# Tuning a nanobody against a lipoyl-binding domain

The target is a lipoyl-binding domain-containing protein from Vagococcus acidifermentans, possibly just one domain of it.

Target sequence: MNDMKQQVTYPQLSQKSDKGMLVAWHKEVGQPVTAGEVLYEVETEKAVHQIESLYSGILAEVLKEEGEELTNGDILALIEEVVS

Starting nanobody: QVQLQESGGGLVQAGGSLRLSCAASERTSNALAMGWFRQGPGKEREFAAAITLKFGHTYYADSVKGRFTISRDNDKNTVYLQMNSLKPDDTAVYYCAALRSLGDYGRLTPSNVAYWGQGTQVTVSS

Here is the predicted structure of the unmutated complex.
């Protein structure tokens, strides 16, 4: 079970600063997610960025809430990946 | 509990200007933006403008773009709405709002609001 869960990590958006603010989730726990679909939005000094999911599956857990600060590599969620 | 106090509403002729202010009673740590919604006669409350509190990005409804400017003073926990080139259709009660999220693709609705002000009337005569 746990070896099928993928960690959604906050990517490096800039070489200078990776700080951001989580401003929107596009999915709720229990909802299906398709790879390439926008999963969340993050505000940085430069812009609001729409971050796509790398995985398809079920959003199993949310570890960061809207309004929380993010830094590069933070784990925001777990997706239970659908195989086959 | 955060309280939001609007000021600056009133009666103005079409083409005129008003500046609304909204002061928060304390720093809104559970809000990521502040802004304004408005409710015209017989209409639903609709988004007008917002500004994020951390980085200061601004959002405007299409109906007010180019005419309204939102700004902030974080030291005073206050946001301002400069309303220029006012039209009779801008007549509404304007509500200050503290937002808990920006919504999908910046689609702001009342469901994104954590705290509301009491509202201030803006009336634009033709």
């Amino acid at each position: 079970m746990n070896d099928m869960k993928q960690q959604v990590t906050y990517p490096q958006l800039s070489q200078k600063s990776d700080k951001g603010m989580l401003v929107a989730w596009h999915k709720e726990v229990g909802q299906p997610v398709t790879a390439g679909e926008v999963l969340y939005e993050v505000e940085t000094e430069k812009a609001v960025h729409q971050i796509e999911s790398l995985y398809s599956g079920i959003l199993a857990e949310v570890l960061k809430e809207e309004g929380e600060e993010l830094t590069n590599g933070d784990i925001l969620a777990l997706i239970e990946e659908v195989v086959s | 509990q955060v309280q939001l106090q609007e000021s600056g509403g009133g009666l103005v002729q079409a083409g005129g200007s008003l500046r609304l202010s909204c002061a928060a009673s304390e720093r809104t740590s559970n809000a990521l933006a502040m802004g304004w919604f408005r409710q015209g006669p017989g209409k639903e409350r609709e988004f007008a403008a917002a500004i994020t509190l951390k980085f200061g990005h601004t959002y405007y409804a299409d109906s007010v773009k180019g005419r309204f400017t939102i700004s902030r003073d974080n030291d005073k926990n206050t946001v301002y709405l400069q309303m220029n080139s006012l039209k009779p259709d801008d007549t509404a009660v304007y509500y200050c709002a503290a937002l808990r999220s920006l919504g999908d693709y910046g689609r702001l609705t009342p469901s994104n609001v954590a705290y509301w002000g009491q509202g201030t009337q803006v009336t634009v005569s033709s």

Numbering runs sequentially along each chain, without an antibody scheme. All structures and outcomes here come from computation, with no assay behind them.

The nanobody sits on a glutamate-rich face of strands and loops. Its CDR2 gathers around the target's E43 to K46 and forms a salt bridge to E69. CDR1 touches the target's V23, while CDR3 hydrogen-bonds to V23 and E41 and leans on H26, Q50 and E66. Substitutions are always in the binder, and each variant is built on the best so far, the working design.

## 1. Positions 55 and 59

The first variant changes F to L at position 55 and Y to W at position 59, both in CDR2. F55 lies against the target's E43, T44 and E45, while Y59 grazes V48.

It is predicted to bind far less tightly than the starting design, which stays. No reliable pose emerges, so lost aromatic packing at 55 and extra bulk at 59 both remain suspects.

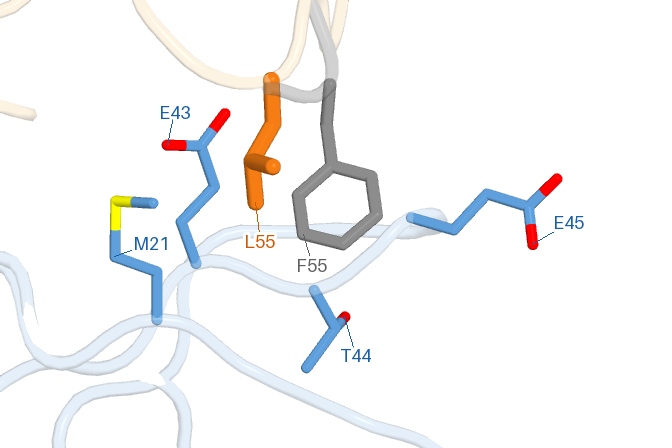
F to L at position 55 near the target's M21 and E43 to E45, with the old side chain gray, the new one orange and target residues blue. Only one of the repeated predictions is pictured each time, with dashes for its possible hydrogen bonds; the text counts only contacts that most of the models share.

## 2. Positions 103 and 106

In CDR3, we have G to L at position 103 and G to A at position 106. G103 brushes the target's V23, A24 and E41, and G106 brushes E41.

The change hurts predicted binding and is dropped. The complex cannot be modelled with confidence. Leucine may not fit where glycine approaches the target, though the substitutions are not separated.

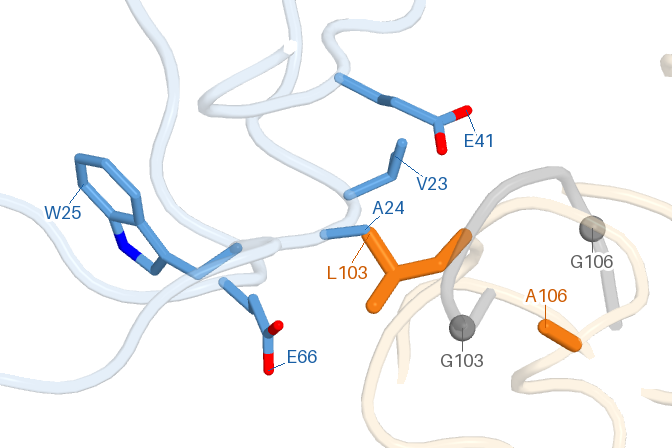
G to L at 103 and G to A at 106, laid onto the earlier design's pose, near the target's V23, A24 and E41.

## 3. Positions 55 and 57

Next come F to Y at position 55 and H to D at position 57. F55 covers the target's E43 to E45. H57 rests on E43 and K46 and hydrogen-bonds to the backbone of T44 and E45.

For predicted binding, the pair is strongly detrimental and is discarded. There is no trustworthy pose, but aspartate would bring negative charge beside two target glutamates, making repulsion plausible.

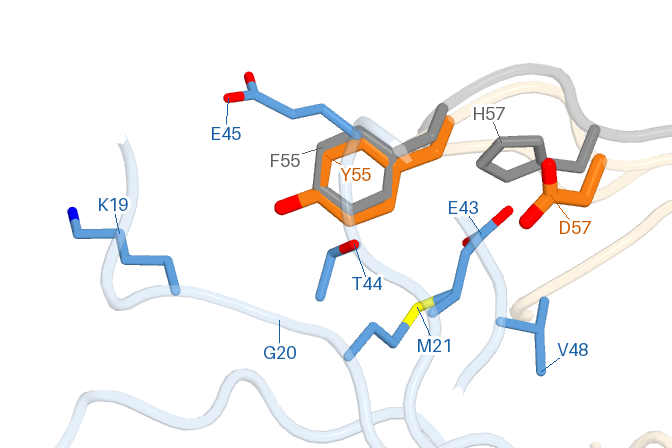
H to D at 57 and F to Y at 55, around the target's E43, T44 and E45.

## 4. Position 104

This variant makes one substitution, D to R at position 104, where the CDR3 aspartate packs against the target's H26.

It is predicted to bind more tightly and becomes the working design. Arginine keeps that packing and adds a hydrogen bond to the H26 backbone. Reversing the charge probably also suits this acidic surface.

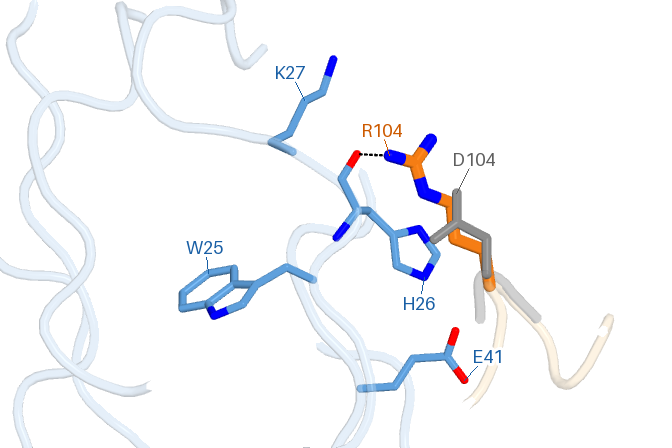
D to R at 104, beside the target's W25, H26 and E41.

## 5. Position 32

In CDR1, the substitution is L to V at position 32. In the working design, leucine touches the target's V23, E66 and G67.

The change helps predicted binding and is kept. Valine touches only V23. Meanwhile the binder's H57 gains a hydrogen bond to E43, giving up its contacts with K46 and the T44 backbone. The shorter side chain may let the loops settle differently.

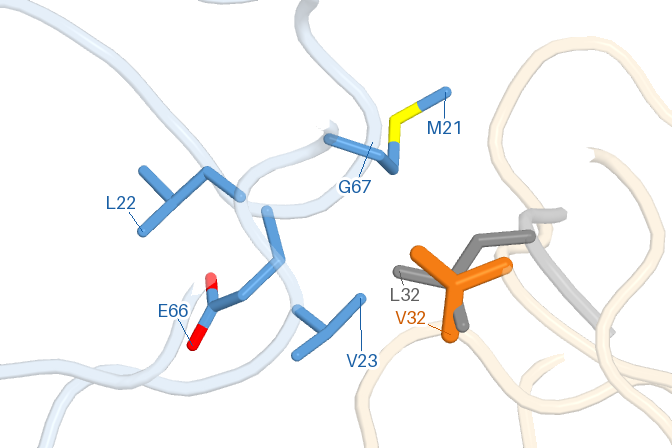
L to V at 32, near the target's V23, E66 and G67.

## 6. Positions 54 and 105

Here we have K to R at position 54 and Y to F at position 105. K54 packs against the target's M21 and E69, with a salt bridge to the latter. Y105 contacts H26, V38 and Q50, and its backbone hydrogen-bonds to E41.

For predicted binding, the pair is about neutral, so the working design stands. Arginine preserves the salt bridge and M21 contact, and phenylalanine reproduces tyrosine's contacts. The hydroxyl at 105 seems dispensable.

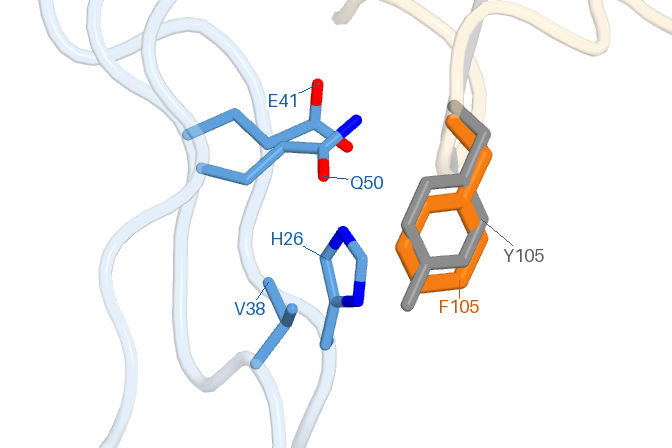
Y to F at 105, among the target's H26, V38, E41 and Q50.

## 7. Positions 57 and 100

This variant combines H to S at position 57 with R to Y at position 100. H57 packs on the target's E43 and A47 and hydrogen-bonds to E43 and the E45 backbone. R100 only skims E66.

It is expected to bind less tightly and is set aside. Serine still hydrogen-bonds to E43 but loses the packing and the E45 bond, while tyrosine remains peripheral. Other contacts shift, including the binder's V32 moving from V23 to M21. Losing either the histidine ring or the positive charge could be responsible.

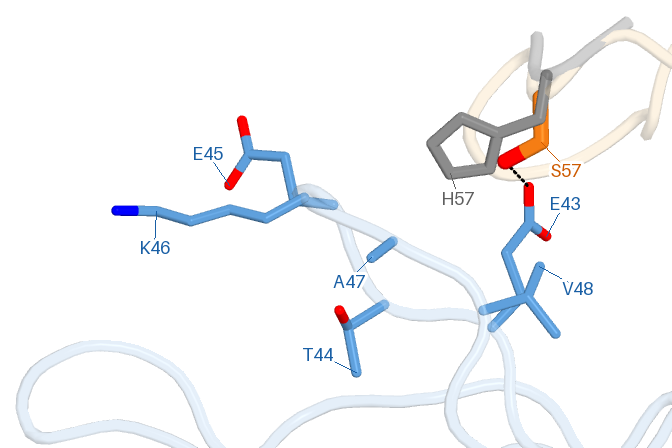
H to S at 57, beside the target's E43, E45 and A47.

## 8. Positions 55 and 105

F to L at position 55 returns, now with Y to D at position 105. These rings cover the target's E43 to E45 and its H26, V38 and Q50, respectively.

The change badly hurts predicted binding and is dropped, with no dependable pose to inspect. Both rings are gone and a carboxylate would sit near the target's E41, so the cause cannot be narrowed down.

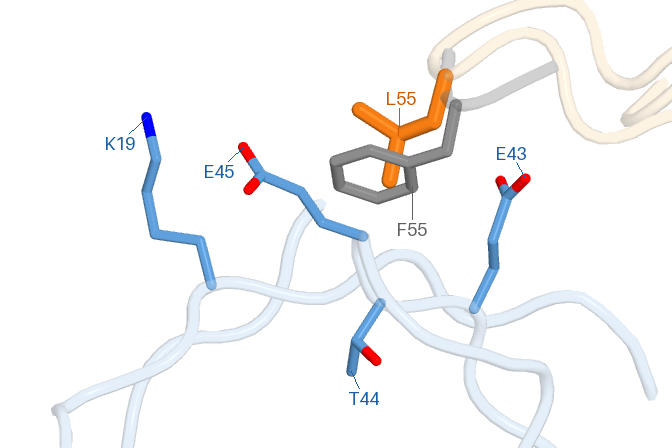
F to L at 55, near the target's K19 and E43 to E45.

## 9. Positions 55 and 99

Now F to Y at position 55 accompanies L to F at position 99. F55 lies along the target's E43 to E45, while L99 in CDR3 makes no lasting target contact.

For predicted binding, the pair is beneficial, and both are carried forward. Tyrosine keeps the same packing and F99 stays off the target. The binder's V32 picks up E66 and S101 hydrogen-bonds to the V23 backbone, while R104's hydrogen bond and K54's packing on E69 lapse. Neither substitution can claim the gain alone, but tyrosine is evidently tolerated, which points to D57 as the problem in variant 3.

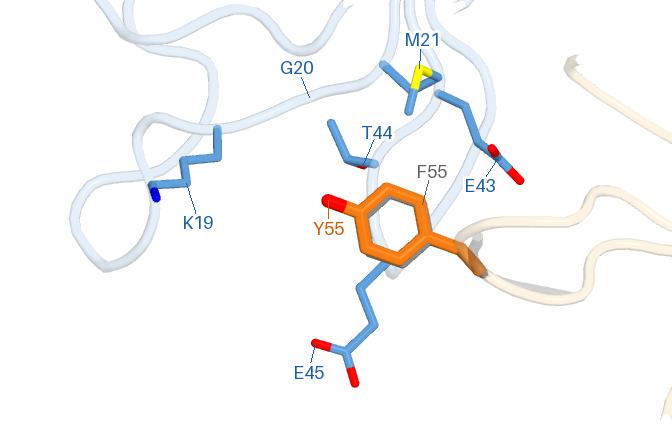
F to Y at 55, near the target's G20 and E43 to E45.

## 10. Position 103

The sole substitution is G to V at position 103, where glycine lightly touches the target's V23, A24 and E41.

This variant is predicted to bind far less tightly and is discarded. Valine only grazes A24, and the binder's Y105 comes away from H26 and V38. The loop probably needs glycine's small size or backbone freedom, which would also explain variant 2.

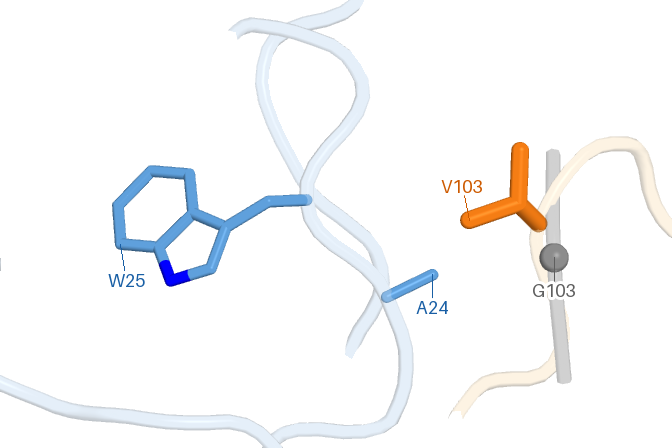
G to V at 103, next to the target's A24 and W25.

## 11. Positions 104 and 106

Here the substitutions are R to L at position 104 and G to H at position 106. R104 rests on the target's H26, and G106 just reaches E41.

The change hurts predicted binding and is not kept. Leucine still packs on H26, while histidine hydrogen-bonds to E41 and meets V48. These added contacts do not explain the decline, but losing arginine's charge might.

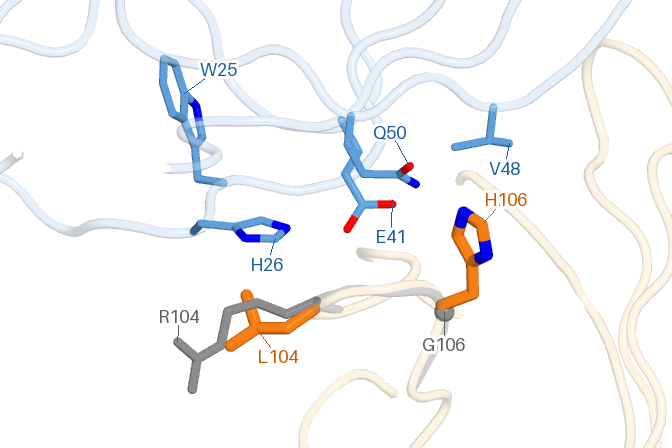
R to L at 104 and G to H at 106, near the target's H26, E41 and V48.

## 12. Position 105

This variant has Y to N at position 105. The ring lies against the target's H26, V38 and Q50, and the backbone bonds to E41.

For predicted binding, the substitution is detrimental, so tyrosine stays. Asparagine retains the backbone bond and hydrogen-bonds to Q50, and the binder's R104 regains its bond to H26. These polar contacts apparently cannot replace the ring's packing.

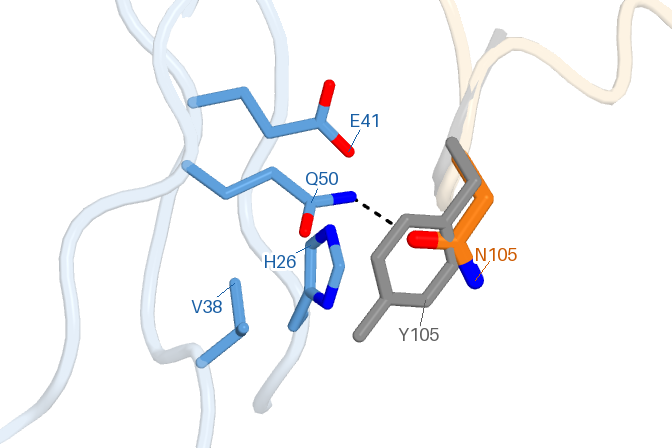
Y to N at 105, among the target's H26, V38, E41 and Q50.

## 13. Positions 28 and 106

Next are T to I at position 28 and G to I at position 106. T28 in CDR1 has no persistent target contact, and G106 grazes the target's E41.

The variant is predicted to bind more tightly and becomes the working design. I28 stays clear of the target, while I106 packs against V48. That hydrophobic contact is the likelier explanation, although a contribution from I28 cannot be excluded.

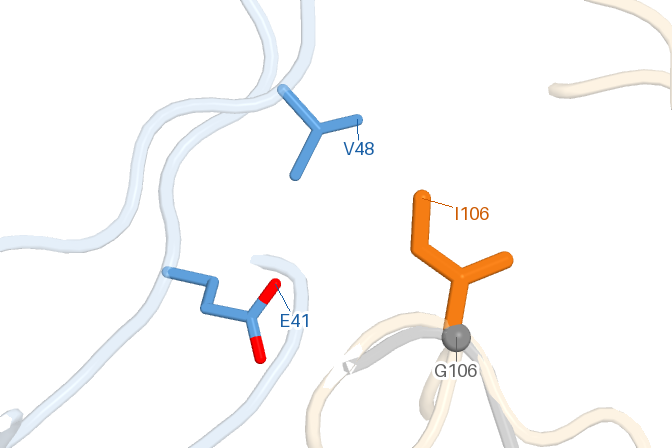
G to I at 106, near the target's E41 and V48.

## 14. Position 110

The substitution is P to E at position 110, a CDR3 site with no stable target contact.

The change is roughly neutral for predicted binding and is not adopted. Glutamate makes no stable contact either, so its charge is presumably too distant to matter.

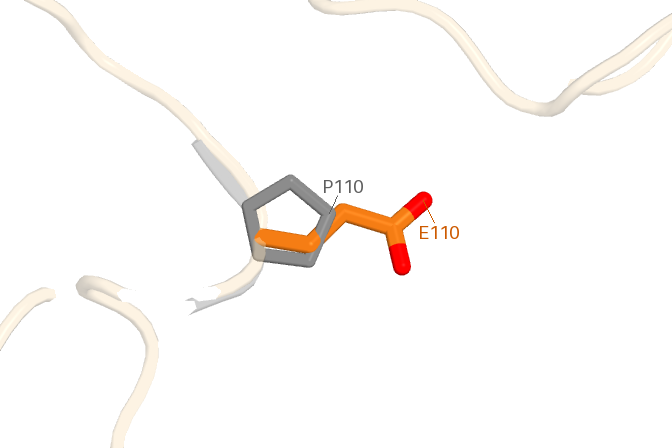
P to E at 110, with no target residue close enough to draw.

## 15. Positions 55 and 103

This variant pairs Y to H at position 55 with G to I at position 103. Y55 now spans the target's G20 and E43 to E45, while G103 skims V23, A24 and E41.

For predicted binding, the pair is strongly detrimental and is dropped. No convincing pose results. Another branched side chain at 103 could suffice to explain this, so histidine at 55 cannot be judged.

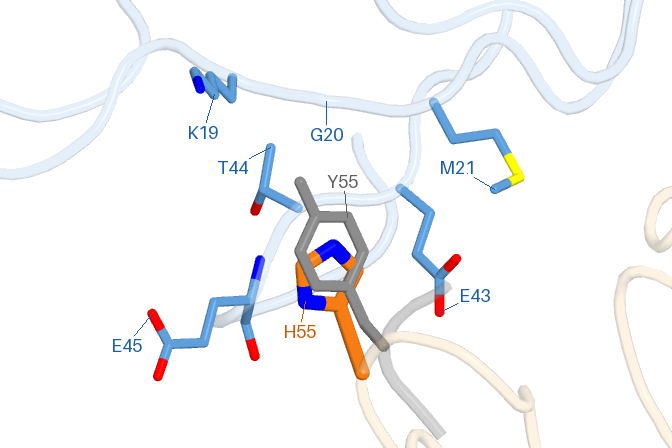
Y to H at 55, near the target's G20 and E43 to E45.

## 16. Positions 102 and 105

Here we have L to M at position 102 and Y to S at position 105. L102 packs on the target's V23 and pairs with it backbone to backbone. Y105 touches H26 and Q50, with its backbone bonded to E41.

The variant is expected to bind less tightly and is set aside. Methionine preserves leucine's contacts. Serine, like asparagine, keeps the E41 bond but trades packing for a hydrogen bond to Q50, making the missing ring the likelier cause.

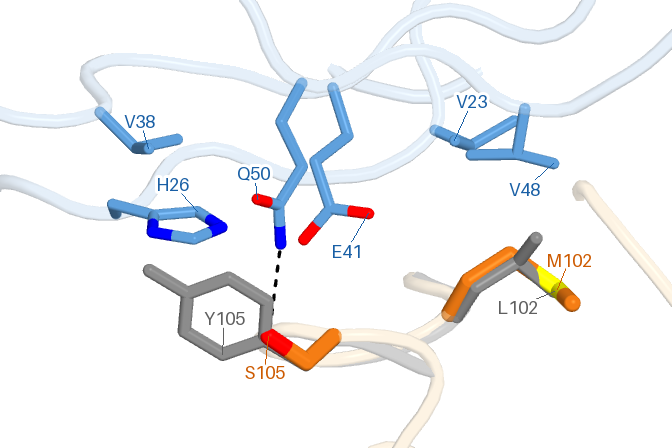
Y to S at 105 and L to M at 102, near the target's V23, H26, E41 and Q50.

## 17. Positions 52 and 105

T to R at position 52 comes with Y to N at position 105. T52 in CDR2 packs against and hydrogen-bonds to the target's E43, while Y105 contacts H26, Q50 and E41.

The change sharply hurts predicted binding, leaves no reliable pose and is discarded. Asparagine alone cost less in an earlier background, suggesting that arginine is too bulky at 52 despite its complementary charge.

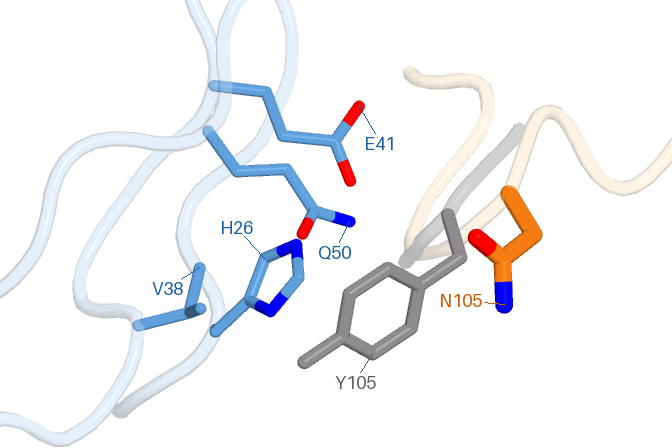
Y to N at 105, near the target's H26, V38, E41 and Q50.

## What this target wants from a binder

The best design is variant 13, which has a confidently modelled interface and is predicted to bind far more tightly than the start. It carries I28, V32, Y55, F99, R104 and I106.

Final nanobody: QVQLQESGGGLVQAGGSLRLSCAASERISNAVAMGWFRQGPGKEREFAAAITLKYGHTYYADSVKGRFTISRDNDKNTVYLQMNSLKPDDTAVYYCAAFRSLGRYIRLTPSNVAYWGQGTQVTVSS

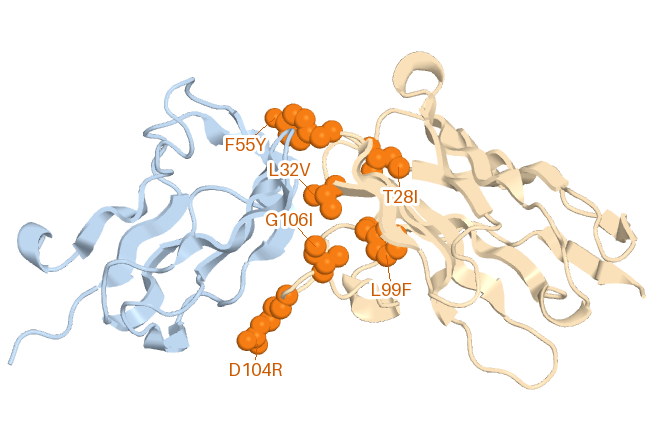
The final complex, with the target pale blue, the binder pale orange and side chains that differ from the start as orange spheres.

In CDR2, the predictions favor keeping a small polar threonine at 52 and histidine at 57 against the target's E43, a positive residue at 54 for E69, and phenylalanine or tyrosine at 55 over E43 to E45. In CDR1, they prefer valine to leucine at 32, beside the target's V23.

In CDR3, they favor keeping the backbone bonds from 101 and 102 to the target's V23, with glycine at 103, arginine at 104 by H26, and an aromatic ring at 105 against H26 and Q50. Isoleucine at 106 appears to suit V48, though it arrived with another substitution, as did I28 and F99, whose roles remain unexplained.

The predictions argue against bulk at 103 and probably 52, against acidic residues facing the target's glutamates, and against trading the ring at 105 for a small polar group, even one that adds a hydrogen bond.